# Mutating a minibinder against a CopG family transcriptional regulator

The target was a CopG family transcriptional regulator from Cyanobacteriota.

Target sequence, possibly a single domain: MTITTVGRPRRNRLTDRVNYKLDRDIRGILSRIADRQGRTEGAQVEQTILFYEACQRLNHEGESITMDAINSKINQIWDELIANEESNRS

Starting minibinder, 87 residues: SKDEEKFHANMDSAKEDLKILKRIAEKKGNKLAIKVSNFAIEMVDKYKEEVKEMAKIMTKDELKAFMRGKLGLVDAMIGAVILMLLQ

Here is the predicted structure of the unmutated complex.
Amino acid sequence: MTITTVGRPRRNRLTDRVNYKLDRDIRGILSRIADRQGRTEGAQVEQTILFYEACQRLNHEGESITMDAINSKINQIWDELIANEESNRS
Amino acid sequence: SKDEEKFHANMDSAKEDLKILKRIAEKKGNKLAIKVSNFAIEMVDKYKEEVKEMAKIMTKDELKAFMRGKLGLVDAMIGAVILMLLQ
């Protein structure tokens, strides 16, 4: 049985602290999700953004939404982020 | 087992959240949010069945990790639908 969770990001990545104003009911769903996973809300947001971007890319390309397609796009997104990080290092 | 019962309750809760989000997406006419909500609902049902099968062959620790992974994927899809609806 193949684990379908996308692989962990590389270690030692930079982080930023940000603040957002969220609808109370939407924040409630986010908190419930994070609690179910034993994650912070921030870590849950990162995973959520990856799925969102993957789905948007598939939609723009006219592709079907499947877990294999989503995982492929998430890997592509990570490849792009890692390449940009290497380009931007001082 | 207690862990398995909790998993199924959490998946049922996630499915209810998705139905609410789907209804919102339908009212807004957000085709992608509808599509991903339907896909996620399908995955809830699929993963609940997979856990039943894996419970027969996995150790408790293996099953716990498997259940956590599957719930994590469904929860990420819920979040993605939320982001689609905020646009």

All structures and binding effects here were predicted by computer, not measured in a laboratory.

## Round 1: Met84Val

Met84Val, in the binder's third helix, left the modelled interaction about the same. Methionine had rested against the target's Tyr52 and Cys55, whereas the shorter valine reached only Tyr52. Binder Leu32 and Val36 also lost contacts, and why these losses cost so little was unclear. The starting design remained the incumbent, the best so far.

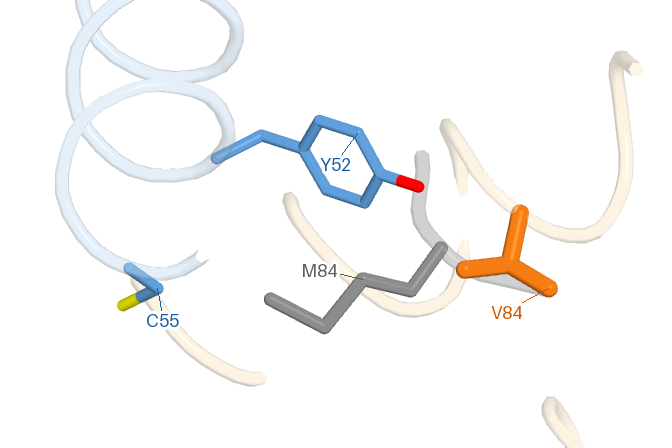
Met84Val beside target Tyr52 and Cys55, with the old side chain gray, the new one orange and target residues blue. Throughout, dashed lines are the polar contacts of just the one model drawn; the description keeps to bonds found in a majority of the models.

## Round 2: Ala76Phe + Leu86Ser

With Ala76Phe + Leu86Ser, both in the third helix, the modelled interaction got stronger. Alanine had touched only target Phe51, while the large ring also reached Thr4, Val6, Arg39 and Gln47, although binder Leu73 left Phe51. Leu86 had lacked a steady partner, and serine merely grazed target Leu22. The wider packing was a tempting explanation, but neither mutation was tested alone. Both entered the incumbent.

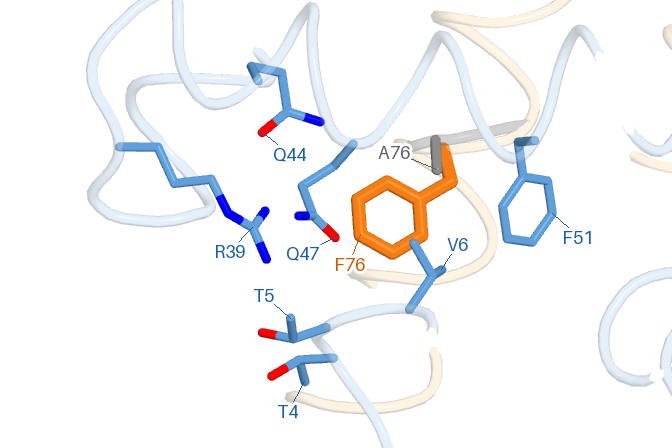
Ala76Phe among target Thr4, Val6, Arg39, Gln47 and Phe51.

## Round 3: Phe76His + Leu83Gly

Phe76His + Leu83Gly made the modelled interaction much weaker, and the binder could no longer be placed reliably. Binder Leu83 had nestled against target Thr48, Ile49 and Tyr52. Glycine offers no side chain and tends to loosen helices, while histidine put a more polar ring at position 76. Either could have done the damage, and neither was kept.

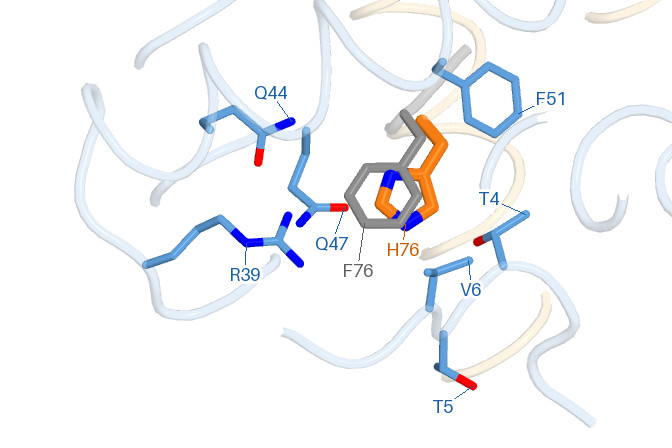
Phe76His with target Thr4, Val6, Arg39, Gln47 and Phe51.

## Round 4: Ile82Phe

The modelled interaction also became far weaker with Ile82Phe, which was discarded. From the third helix, isoleucine had fitted against a hydrophobic patch of target Ile26, Ile29 and Leu30. Phenylalanine is hydrophobic too, so the trouble was probably the shape of its rigid ring, though no trustworthy complex emerged to confirm that.

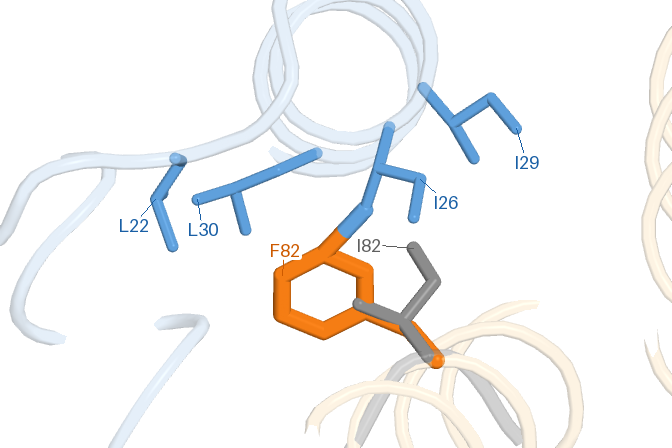
Ile82Phe near target Leu22, Ile26, Ile29 and Leu30.

## Round 5: Gly72Arg

Gly72Arg made the modelled interaction much stronger and joined the incumbent. Glycine had only brushed target Gln37. Arginine lay close to target Arg39, and two neighboring positive charges hardly explained a gain.

Elsewhere, however, binder Ile20 met target Ile29, and binder Ile24 and Leu85 met target Ile26, while Phe76 let go of target Thr4 and Arg39. Replacing a flexible glycine may have steadied the third helix and seated the binder better on the hydrophobic patch.

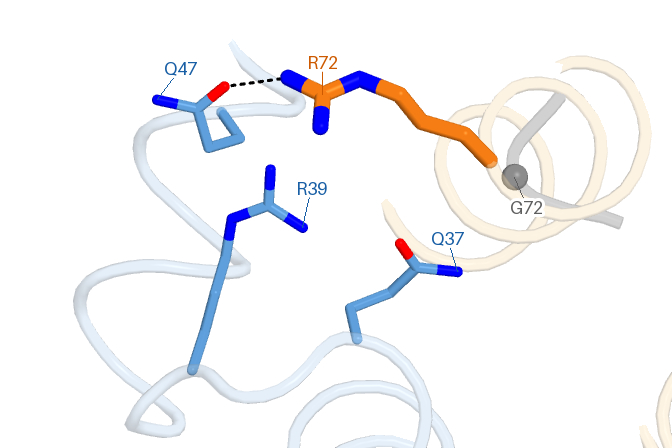
Gly72Arg alongside target Gln37, Arg39 and Gln47.

## Round 6: Phe76Arg + Ala80Gln

Phe76Arg + Ala80Gln gave a weaker modelled interaction, so the incumbent stood. Arg76 kept target Phe51, traded Gln47 for Met67 and hydrogen-bonded to Asn71. Gln80 also kept Phe51 but lost alanine's contact with target Tyr52.

The binder shifted, its first helix gaining contacts with target Arg32 and Arg36 as its second lost those with Gln56 and Asn59. Long polar side chains perhaps suited this aromatic surface poorly.

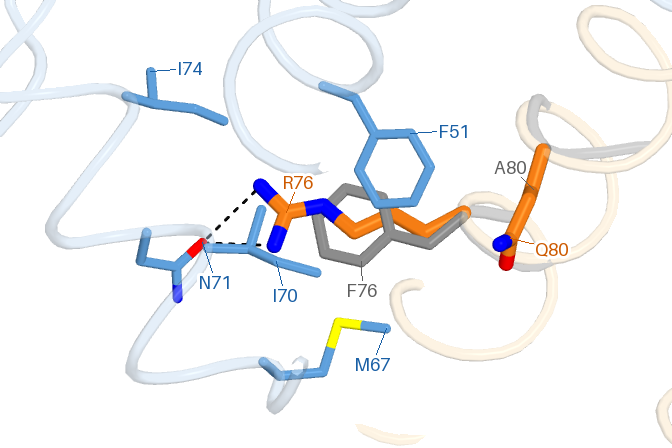
Phe76Arg + Ala80Gln near target Phe51, Met67 and Asn71, with the old binder laid onto the new pose.

## Round 7: Tyr47Asp + Arg72Gly

Under Tyr47Asp + Arg72Gly, the modelled interaction grew far weaker, with no dependable bound arrangement, and the pair was dropped. Restoring glycine undid the gain of round 5, which may have been enough. Binder Tyr47, in the second helix, had only skimmed target Met67, but aspartate could also have disturbed the binder's own fold.

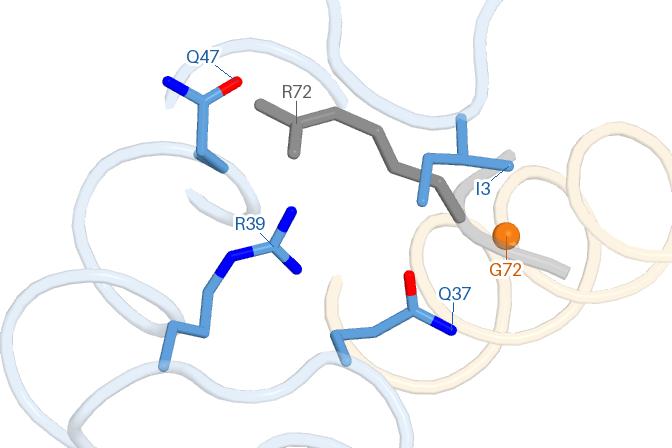
Arg72Gly with target Ile3, Gln37, Arg39 and Gln47.

## Round 8: Ala14Glu + Ser86Gly

Ala14Glu + Ser86Gly left the modelled interaction much weaker and the binder's position uncertain. Ala14, in the first helix, had made only glancing contact with target Arg36, as had Ser86 with target Tyr20 and Leu22. Such faint contacts did not explain the loss, though glutamate might have crowded its surroundings or glycine frayed the third helix. The incumbent held.

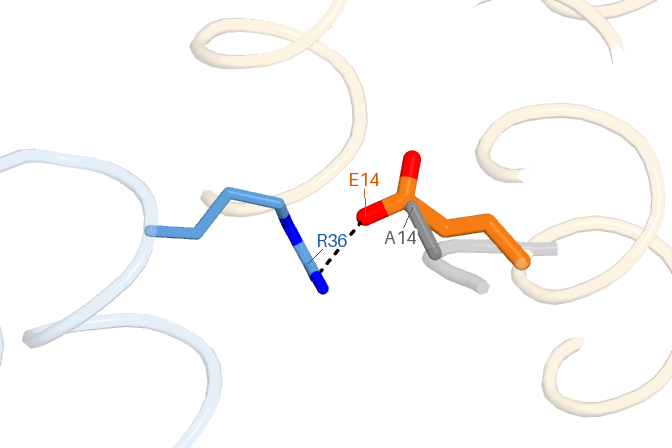
Ala14Glu next to target Arg36.

## Round 9: Leu21Arg

A far weaker modelled interaction followed Leu21Arg, which was not retained. This first-helix leucine had leaned on target Ile26 and Ile29, and arginine scarcely reached either. Binder Asp17, Ile20 and Ile24 lost contacts with the same patch, and new ones at Phe76 and Met77 did not compensate. A charged group was probably unwelcome on so greasy a surface.

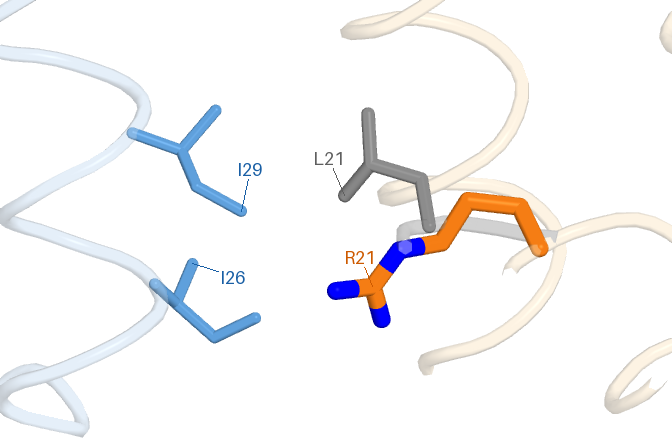
Leu21Arg opposite target Ile26 and Ile29.

## Round 10: Ile82Asn + Leu83Pro

With Ile82Asn + Leu83Pro, the modelled interaction got much weaker, and no credible complex was found. In the incumbent, which stayed, Ile82 lay against target Ile26 and Leu30, and Leu83 against target Tyr20, Thr48, Ile49 and Tyr52. Asparagine brought a polar amide to a nonpolar site, and proline interrupts a helix's hydrogen bonding, so both were plausible culprits.

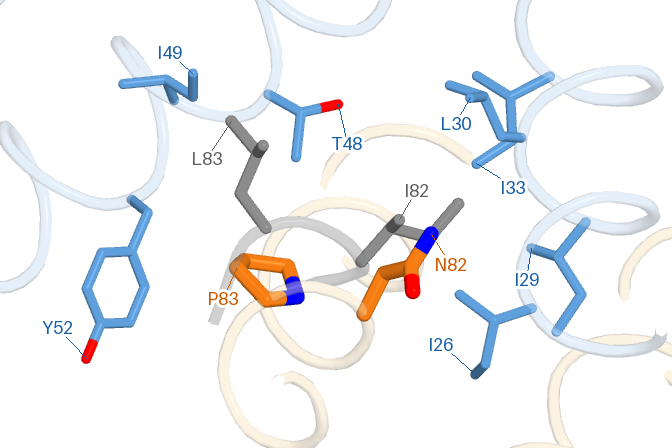
Ile82Asn + Leu83Pro among target Ile26, Leu30, Thr48, Ile49 and Tyr52.

## Round 11: Asp75Leu + Phe76Asp

Asp75Leu + Phe76Asp weakened the modelled interaction greatly, leaving the binding geometry unresolved. Binder Asp75 had formed a salt bridge with target Arg36 and a hydrogen bond with Gln37, and leucine's side chain could supply neither. Meanwhile, a small charged group replaced the ring beside target Gln47 and Phe51. The swap seemed to mismatch both sites, and it was set aside.

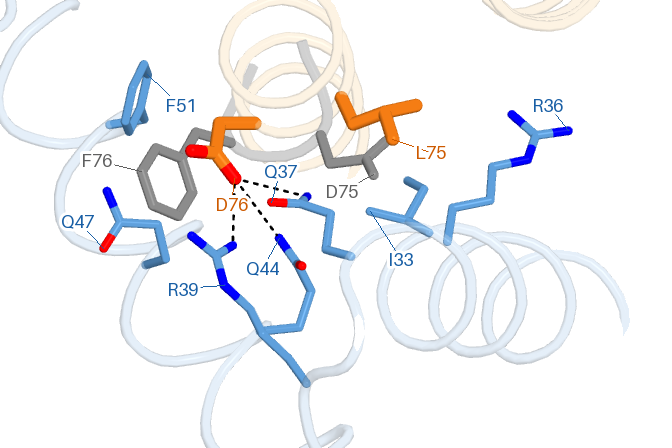
Asp75Leu + Phe76Asp with target Ile33, Arg36, Gln37, Gln47 and Phe51.

## Round 12: Arg72Gly + Asp75Asn

The modelled interaction was far weaker after Arg72Gly + Asp75Asn, with no reliable placement, so the incumbent survived. Asparagine resembles aspartate in shape but lacks the charge for a salt bridge to target Arg36. Because the helpful Arg72 disappeared at the same time, the cost of that charge could not be separated out.

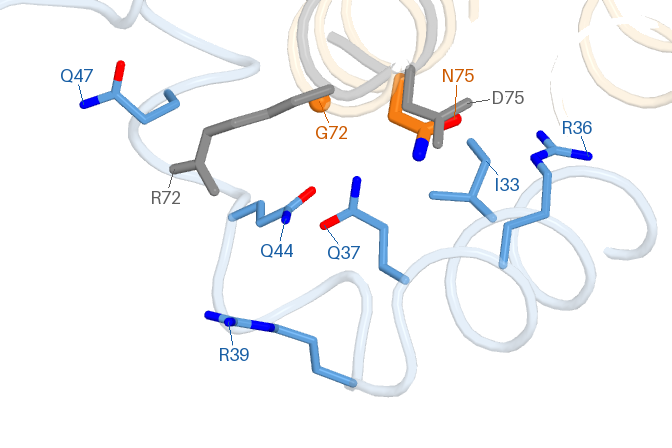
Arg72Gly + Asp75Asn near target Ile33, Arg36, Gln37 and Arg39.

## Round 13: Phe76Ala

Phe76Ala made the modelled interaction stronger and produced a new incumbent. Alanine kept target Gln47 but gave up Phe51, which binder Phe39 now reached. Binder Asp17 gained packing against target Arg32, and Ile24 moved from target Ile26 to Leu22. Binder Arg72 left target Arg39 and, in this design, formed a salt bridge with Glu41.

Removing the ring may have let its neighbors settle more favorably. This reversed half of round 2, so either Leu86Ser had supplied that earlier gain, or phenylalanine had helped only before Arg72 arrived.

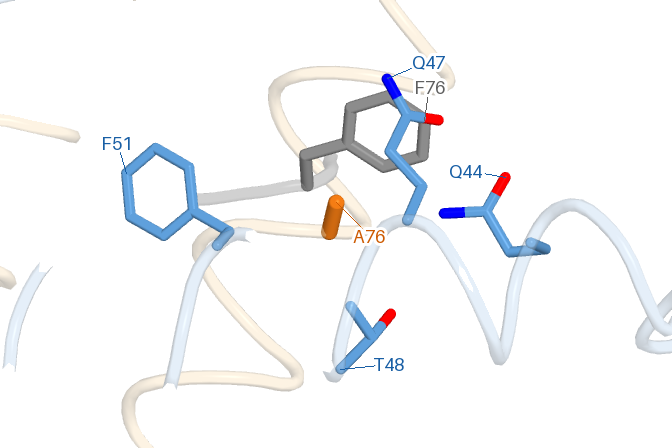
Phe76Ala beside target Gln44, Gln47, Thr48 and Phe51.

## Round 14: Leu21Arg

Tried on the new incumbent, Leu21Arg again made the modelled interaction much weaker and was rejected. Leucine had touched target Ile29, whereas arginine found no lasting partner. Along the first helix, binder Asn10 lost its packing against target Arg36, and Asp17 against Ile29 and Arg32. The same outcome in two backgrounds suggested that leucine helped seat this helix.

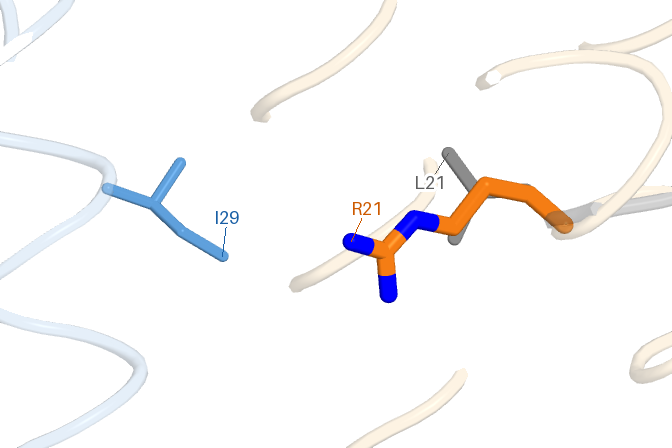
Leu21Arg near target Ile29, with the old binder laid onto the new pose.

## Round 15: Leu21Phe + Ile82Met

Leu21Phe + Ile82Met yielded a far weaker modelled interaction, and neither was carried forward. Phe21 lost leucine's hold on target Ile29, while Met82 touched Ile29 instead of isoleucine's partners, Ile26 and Leu30. Several contacts gained in round 13 vanished as well. Both replacements were hydrophobic, again suggesting that this patch was sensitive to shape, though the blame could not be divided.

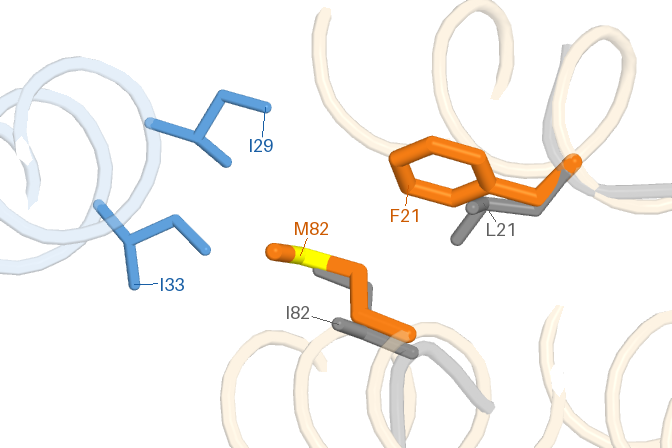
Leu21Phe + Ile82Met near target Ile29 and Ile33, with the old binder laid onto the new pose.

## Round 16: Arg72Gly + Asp75Asn

When Arg72Gly + Asp75Asn returned, the modelled interaction once more got much weaker, and the incumbent stayed. Binder Arg72 had made a salt bridge to target Glu41, a hydrogen bond to Gln37 and a backbone hydrogen bond with Gln44. Glycine managed only backbone hydrogen bonds, with Gln37 and Gln47.

Binder Asn75 still touched target Ile33 and hydrogen-bonded to its backbone, as well as to Arg36 and Gln37, but the salt bridge at this position was gone. Neutral hydrogen bonds apparently did not make up for the combined losses.

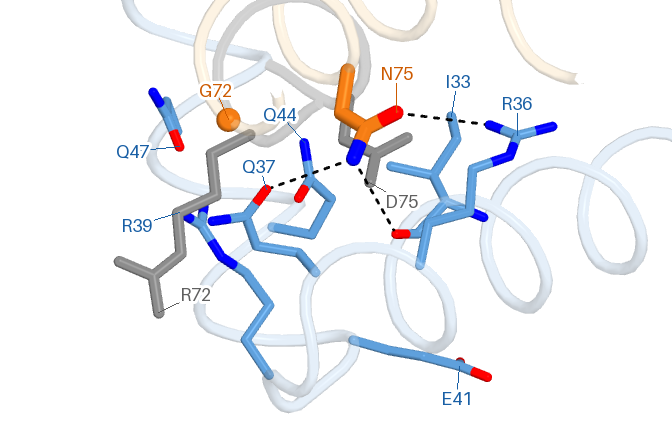
Arg72Gly + Asp75Asn among target Ile33, Arg36, Gln37, Glu41, Gln44 and Gln47.

## Gly72Arg + Leu86Ser: what the predictions favored

The best design came from round 13 and differed from the start only by Gly72Arg + Leu86Ser. Its modelled interaction was far stronger than the starting design's, and its interface was predicted with confidence.

Final sequence: SKDEEKFHANMDSAKEDLKILKRIAEKKGNKLAIKVSNFAIEMVDKYKEEVKEMAKIMTKDELKAFMRGKLRLVDAMIGAVILMLSQ

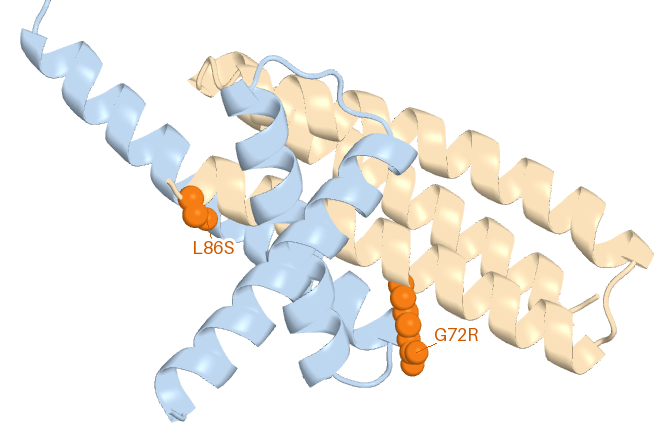
The whole final complex, with the target pale blue, the binder pale orange and the side chains from Gly72Arg + Leu86Ser as orange spheres.

The predictions favored a binder whose third helix carried most of the interface, flanked by the other two. The target's Ile26, Ile29 and Leu30 were best served by branched aliphatic side chains, Leu21 and Ile82. Its Arg36, Gln37 and Glu41 suited complementary charges, binder Asp75 and Arg72, although only Arg72 was tested alone.

Around target Gln47, Phe51 and Tyr52, the favored binder had small Ala76 and Ala80 beside larger hydrophobic Phe39, Met77 and Leu83. Position 84 accepted methionine or valine, and the contribution of Ser86 remained unresolved.

The predictions argued against arginine at binder position 21, phenylalanine at 82, glycine at 72 and, with Arg72 present, phenylalanine at 76. On the less direct evidence of paired mutations, they also disfavored removing the charge at 75, placing polar side chains at 76 and 80, and introducing glycine or proline near the end of the third helix.